# Mutating a minibinder against a nucleotide-diphospho-sugar transferase

The target is a nucleotide-diphospho-sugar transferase from Bacteroidota.

Target sequence: MSFNIPILLLTFNRLDTTVRVFEKIKQLKPKYLFIASDGPRSDKPGEAQKVEAVKNYIFSQIDWDCEIKTLFRKKNLGCGRAVSEAITWFFESVDKGIILEDDCLPHPDFFTFCKEALDYYDNDARVLSVSGTNLQGGVQRGDGSYYFSNYGGIWGWATWARVWKNYDFEMKNLDSFLETGSLRKIFSDRKQQRFWTEILKRAKHIDTWDYQWHQMTWTYGGIHIVPNFNLIENIGFSNDGTHTANKPYWYDRLTNLNAKVQLKNIVHPEYIGINTKADDFLFEKCYKPISLYTRVCLFLKKRITKLL

Starting binder: MTNKEKLEEIEILMAQTRAFIRALEKPQSPYDNQYSSSKGPGAVIFKILIKDSKEMLRALQEGYRKTLKEYEAEQ

Structure prediction before any mutation:
Amino acid sequence: MSFNIPILLLTFNRLDTTVRVFEKIKQLKPKYLFIASDGPRSDKPGEAQKVEAVKNYIFSQIDWDCEIKTLFRKKNLGCGRAVSEAITWFFESVDKGIILEDDCLPHPDFFTFCKEALDYYDNDARVLSVSGTNLQGGVQRGDGSYYFSNYGGIWGWATWARVWKNYDFEMKNLDSFLETGSLRKIFSDRKQQRFWTEILKRAKHIDTWDYQWHQMTWTYGGIHIVPNFNLIENIGFSNDGTHTANKPYWYDRLTNLNAKVQLKNIVHPEYIGINTKADDFLFEKCYKPISLYTRVCLFLKKRITKLL
Amino acid sequence: MTNKEKLEEIEILMAQTRAFIRALEKPQSPYDNQYSSSKGPGAVIFKILIKDSKEMLRALQEGYRKTLKEYEAEQ
């Protein structure tokens, strides 16, 4: 039987990482494959050739019975629009699926984990997504193969059309969301509330898509599945695929990449509920250190505004 | 505050803002990849802060030019 959960592969101009990610998809031989690519930037010499090289590679490698759909942009839309519109396009055709960027290298168990979780929670409106990345440093959270989080990861993930239909790139309800104290309903920790208030205000004005996704999921109060073993290696920290110069210092420790993945028999937790300790750990390790920079930025801005 | 004092304060803030931008950019890849994995936990936040800080630097540079004209007119 072929793997029947649809897969969206988001590509652009990085052949080296795409080859590695696509080889995992090819080994899986999925029945349904959606491929999207942003268009080249007009002011970047050679980029059109790189974008075409990625497309040519992918099509040269498809040698199994696969239903393929493509969304290839002629002009560069930028990360925010290119990614979110590709996901919307994907869910116009399918009711659930797996989403991989060209630098999210999956463990083989990632695909079977996503399928099991998508099928098991298909009719449970509380569950909004399935993450592939674990940033808990090898700490077992809860009594199953995964735990539930307010933080849905997007380094290799899966969701449903029923969830994505509520995505709003422009976050038209952001002011109301913040003014009604909605973050207090999601996070009891005031540091997390203040941090996300500031970040969401700024993210509205940046070419990104994923904080709009978080804001939407927090509006609906739903929860995300996070595996207790890391199933995605991010290989996008350097262009040569072997160089780790730009990798966050915590990455290897928190992902526990050398651990043997043991996810053969998925055990569903007995109860559905946020693992607050896991969410606090993630915030403390990955976001809280950034809050010092946010505070310095705010301090400078206040001094500049007062002077000028 | 005199225009001379204001120029001195702007110079201090520009130096501080430049140093802050360097600190923000040090943990980030210098490579231009608007579509890629720079979206990990925290990475987009650093891009936001870099953008905001560069805008602050530009505002300081314009404020310096305007204040310098006023100071020179007083001479």
């Amino acid at each position: 039987m072929s793997f029947n959960i649809p897969i969206l592969l988001l590509t652009f101009n990085r052949l080296d990482t795409t080859v590695r990610v696509f080889e995992k998809i090819k080994q899986l031989k999925p029945k349904y494959l959606f491929i999207a690519s942003d268009g080249p930037r007009s002011d970047k010499p050679g980029e059109a050739q790189k974008v075409e090289a990625v497309k040519n590679y992918i099509f040269s490698q498809i040698d199994w019975d696969c239903e393929i759909k493509t969304l290839f942009r002629k002009k560069n839309l930028g990360c925010g629009r290119a990614v979110s519109e590709a996901i919307t396009w994907f869910f116009e055709s399918v009711d659930k699926g797996i989403i991989l960027e060209d630098d999210c290298l999956p463990h083989p168990d990632f695909f079977t984990f996503c399928k099991e979780a998508l099928d098991y929670y298909d009719n449970d409106a509380r569950v909004l997504s399935v993450s592939g990345t674990n940033l808990q440093g090898g700490v077992q959270r809860g009594d199953g193969s995964y735990y539930f989080s307010n933080y849905g990861g997007i380094w290799g993930w899966a969701t449903w059309a029923r969830v994505w239909k509520n995505y709003d790139f422009e976050m038209k309800n952001l002011d109301s969301f913040l003014e009604t104290g909605s973050l207090r309903k999601i996070f009891s920790d005031r540091k997390q509330q203040r941090f996300w208030t500031e970040i969401l205000k700024r993210a509205k004005h940046i070419d990104t898509w994923d904080y709009q996704w978080h804001q939407m999921t927090w509006t609906y109060g739903g929860i995300h599945i996070v595996p207790n073993f890391n199933l995605i290696e991010n290989i996008g920290f350097s262009n040569d695929g072997t160089h780790t110069a730009n990798k966050p210092y915590w990455y290897d420790r928190l992902t526990n990449l050398n651990a043997k993945v043991q996810l053969k028999n998925i055990v569903h937790p007995e109860y559905i509920g946020i693992n607050t300790k896991a969410d606090d750990f993630l915030f403390e390790k990955c976001y809280k250190p950034i809050s010092l920079y946010t505070r310095v930025c705010l301090f400078l801005k206040k001094r500049i505004t007062k002077l000028l | 505050m005199t225009n001379k004092e204001k120029l001195e304060e702007i110079e201090i803030l520009m130096a501080q803002t430049r140093a802050f931008i360097r600190a923000l950019e040090k943990p980030q890849s210098p490579y231009d990849n608007q579509y890629s994995s720079s979206k990990g936990p925290g990475a987009v936040i650093f891009k936001i802060l870099i953008k905001d800080s560069k805008e602050m630097l530009r505002a300081l540079q314009e404020g310096y030019r305007k204040t310098l004209k006023e100071y020179e007119a007083e001479q």

All structures and changes in binding described here are predictions, not measurements.

1. What does L24Y+Y31S+P41M do to the starting binder, the first reference? Result: Predicted binding is weaker. In the binder's loop, M41 loses proline's contacts with target W155 and W250, while the shorter S31 gives up a hydrogen bond to target N239. Y24 still meets target Y293. Binder D32 also loses its salt bridges, so several losses could contribute.

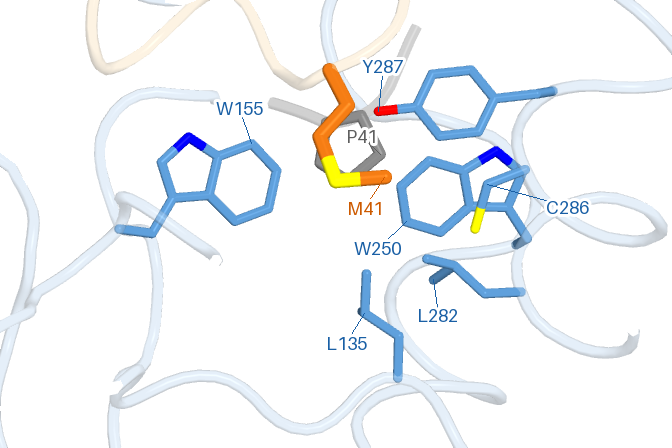
Binder P41M near target W155, W250 and Y287, with the old side chain gray, the new one orange and target residues blue. In every panel, a dashed line is a polar contact in that particular model; a bond that most other predictions lack is treated as absent in the text.

2. How does F20L+P27A+V44T compare? Result: It ranks higher and becomes the reference. In helix 2, T44 keeps valine's shape and its contacts with target T208 and Y211, while its hydroxyl adds hydrogen bonds to target T208 and D210. In helix 1, L20 stays against target V296, C297 and L300 but leaves Y293, which binder A27 now touches. The new hydrogen bonds plausibly help, though no mutation is tested alone.

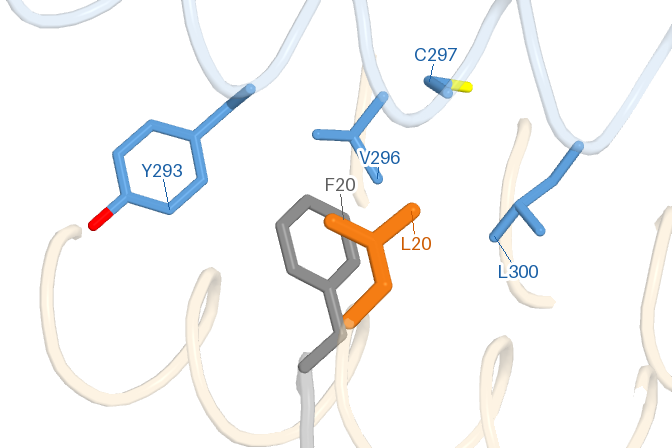
Binder F20L beside target Y293, V296, C297 and L300.

3. What happens with L49K+D52N+M56Y in helix 2? Result: Predicted binding is far weaker. Neutral N52 loses aspartate's salt bridges to target R202 and K301, and Y56 loses methionine's contact with target L300. K49 hydrogen-bonds to target T294, but placing a charge against target Y293 and C297 may cost more than that bond returns.

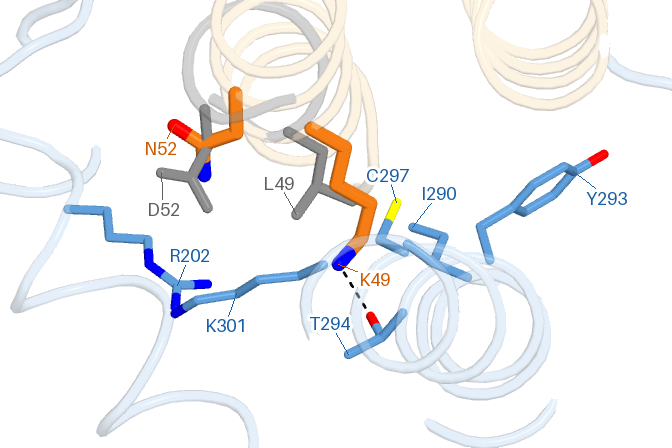
Binder L49K and D52N near target R202, Y293, T294 and K301.

4. How does G40M+G42V+S53W fare? Result: The mutant ranks far lower. All three larger side chains gain contacts: M40 with target W155, F237, P248 and W250, V42 with target C286, Y287 and I290, and W53 with the target helix around L300. However, binder L20 loses target V296 and L300. The added bulk may crowd the interface, or the loop may need glycine's backbone freedom.

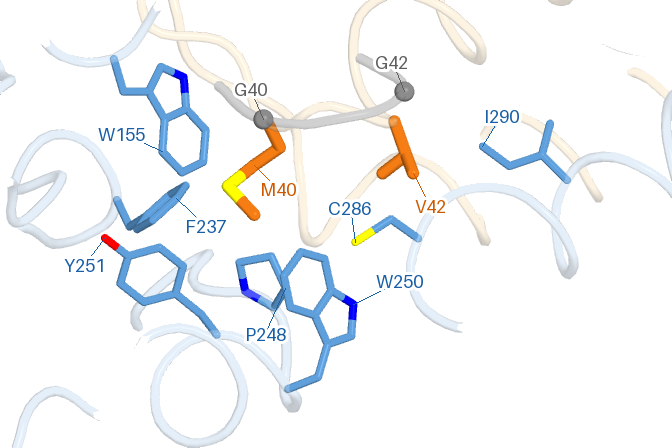
Binder G40M and G42V near target W155, W250, C286 and I290.

5. What is the effect of T17W+L24I+T44L? Result: Binding is predicted to be far weaker. L44 still touches target T208 and Y211 but has no hydroxyl for threonine's hydrogen bonds. In helix 1, W17 reaches target C297, L300 and I304, possibly displacing binder L20, which loses target L300. I24 keeps leucine's contact with target Y293.

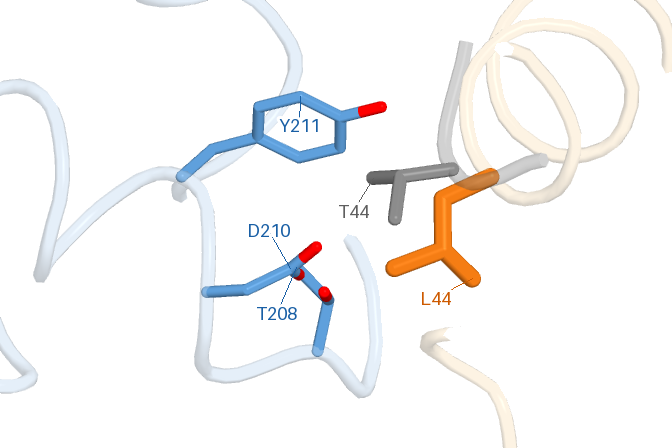
Binder T44L beside target T208, D210 and Y211.

6. Where does L24R+F46I+K47R rank? Result: Far lower than the reference. Phenylalanine 46 lay against target I290 and Y293, whereas the smaller I46 only grazes I290. R24 brings a charge next to target Y293, and binder L20 loses target C297 and L300. Disruption of this hydrophobic patch probably outweighs the new hydrogen bond from R47 to the backbone of target D207.

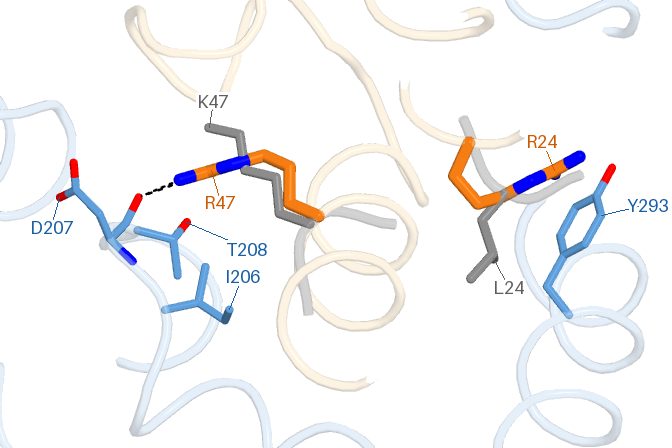
Binder K47R and L24R with target I206, D207, T208 and Y293.

7. What about D52E+M56Q+L60S along helix 2? Result: Predicted binding is about the same, and the reference stays. E52 keeps the salt bridge to target R202 but not the one to K301. Polar Q56 retains only target I304, which S60 scarcely reaches. These losses make little net difference, suggesting that this end of the helix is tolerant.

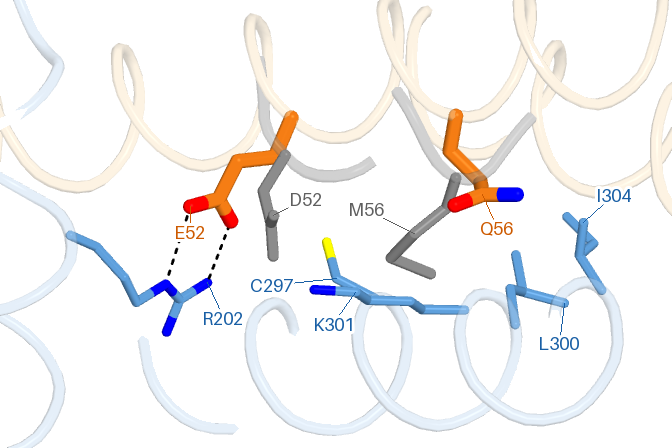
Binder M56Q and D52E near target R202, L300, K301 and I304.

8. How does Y35F+T44H+I45Y perform? Result: It ranks lower. H44 touches target I206 and Y211 but lacks threonine's hydrogen bonds. Y45 keeps target F195, I199 and I290 while losing W196 and Y287, so a ring may fit this hydrophobic pocket less well than isoleucine. In the loop, F35 loses tyrosine's contact with target F12.

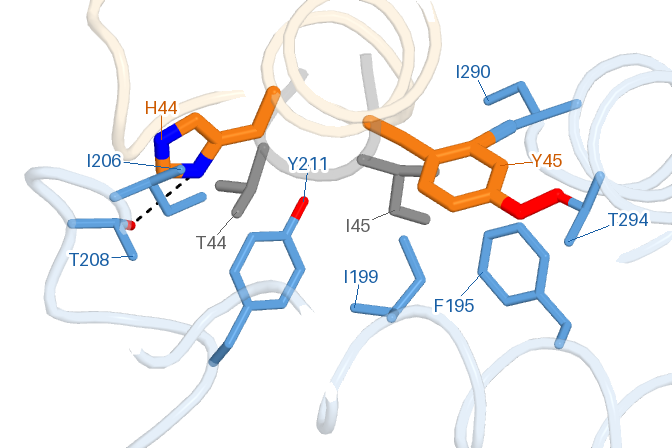
Binder I45Y and T44H among target F195, I199, T208, Y211 and I290.

9. What does I48Y do on its own? Result: Predicted binding weakens. From helix 2, isoleucine nestles among target R202, A203, I206 and Y211, while tyrosine reaches only I206. Neighboring binder K51 also loses target I206. The site appears to suit a compact, branched side chain better than a long aromatic one.

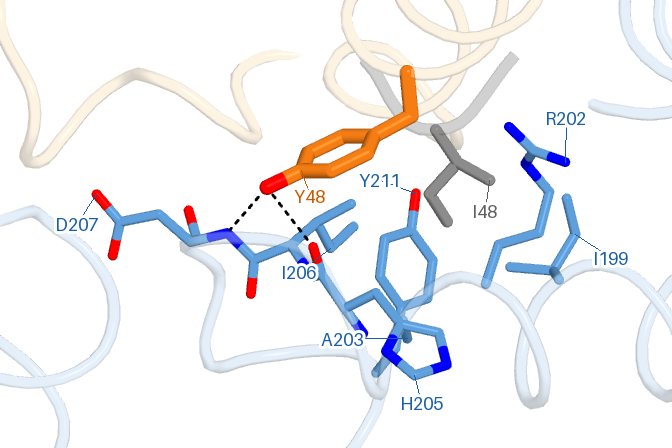
Binder I48Y beside target R202, A203, I206 and Y211.

10. What comes of L13I+I45Y+F46K? Result: This mutant ranks lower. The binder shifts on the target, and K46 makes no lasting contact where phenylalanine covered target I290 and Y293. Y45 gains a hydrogen bond to target T294 but again loses W196 and Y287. I13 preserves the contacts with target R303 and I304, so the helix 2 mutations are the likelier cause.

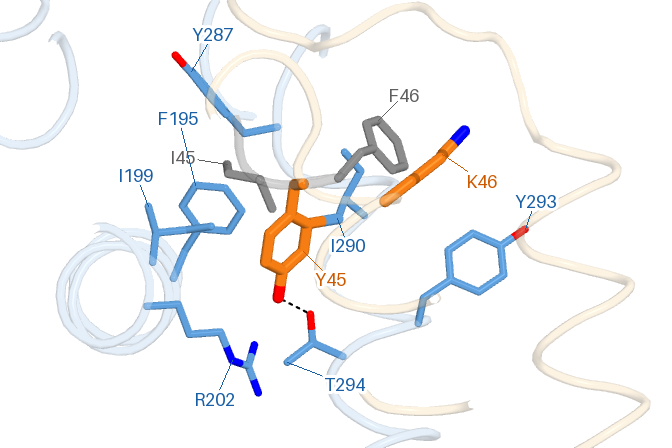
Binder I45Y and F46K near target F195, Y287, I290, Y293 and T294.

11. How does A23P in helix 1 compare? Result: The ranking is essentially unchanged, so the reference is kept. Proline sits more closely against target Y293 than alanine did, but binder A27 loses that same residue and binder L20 loses target L300. Gains and losses may simply cancel.

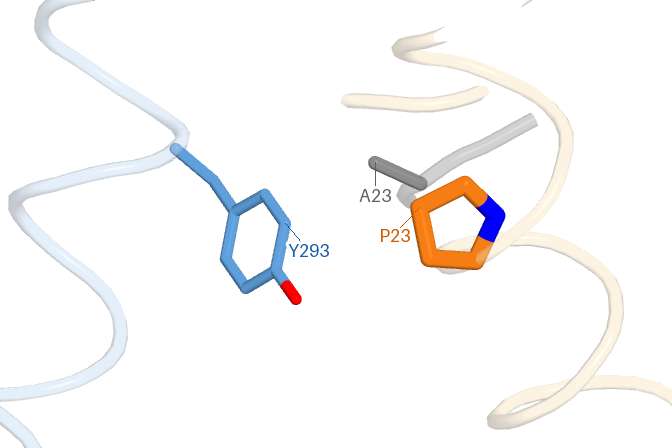
Binder A23P next to target Y293.

12. And P30A, near the end of helix 1? Result: Predicted binding is stronger, making this the new reference. Proline touched target K247 and P248, whereas alanine only brushes target N246, so local contacts do not explain the gain. Removing the rigid ring may let the binder settle differently: binder T44 adds a hydrogen bond to target Y211, and binder D52 lies closer against target R202.

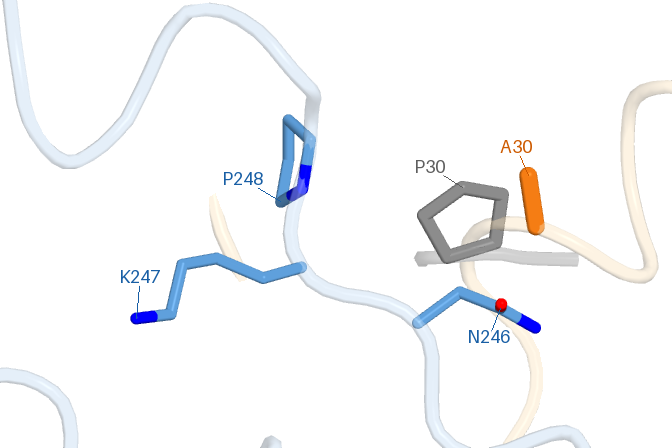
Binder P30A beside target N246, K247 and P248.

13. What follows from N33G+I45V+D52E? Result: The mutant ranks higher and takes over as the reference. The smaller V45 keeps target F195, I199, Y211 and I290, losing only Y287. E52 retains the salt bridge to target R202 but drops K301. Loop position 33 has no lasting contact before or after, though glycine may ease the loop's fit, since binder Y31 gains target W250 and binder S37 hydrogen-bonds to target W209. The credit cannot be assigned to one mutation.

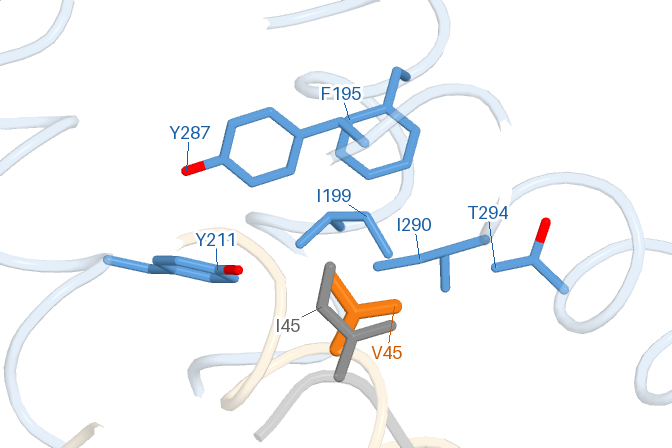
Binder I45V among target F195, I199, Y211, Y287 and I290.

14. How does L13E+G40E+K47R fare? Result: Binding is predicted to be weaker. E13 trades leucine's nonpolar contacts with target R303 and I304 for a salt bridge to R303. E40 hydrogen-bonds to target N234 but puts a charge among target F237, W250 and Y251, while R47 finds no stable partner. The new polar bonds may not repay the cost of stripping water from the glutamates.

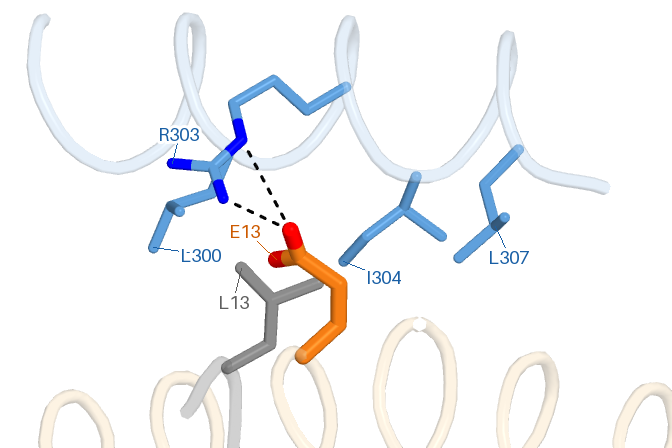
Binder L13E near target L300, R303, I304 and L307.

The best design is mutant 13, which carries F20L+P27A+P30A+N33G+V44T+I45V+D52E and ranks far higher than the start, with a confidently predicted interface.

Final binder: MTNKEKLEEIEILMAQTRALIRALEKAQSAYDGQYSSSKGPGATVFKILIKESKEMLRALQEGYRKTLKEYEAEQ

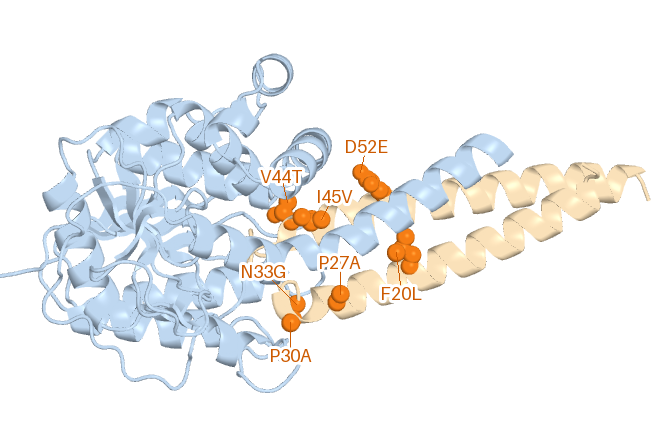
The final complex, with the target pale blue, the binder pale orange and side chains that differ from the start as orange spheres.

What does this target want from a binder? The predictions favor compact hydrophobic side chains on helix 2: valine or isoleucine at binder position 45 against target F195, I199 and I290, and isoleucine at 48 against target A203 and I206. Binder F46, L49, L20 and L13 cover the target's helical surface from I290 to I304, and loop P41 sits against target W155 and Y287.

The favored polar groups are threonine at binder position 44, hydrogen-bonding to target T208 and D210, and an acidic residue at 52 facing target R202. Alanine is preferred to proline at binder position 30, while 56 and 60 appear tolerant.

The predictions argue against tyrosine at binder position 48. Less directly, because these mutations came in groups, they disfavor tyrosine at 45, replacing F46 or the glycines at 40 and 42, tryptophan at 17 or 53, and charges on hydrophobic patches. Extra contacts alone do not ensure stronger predicted binding.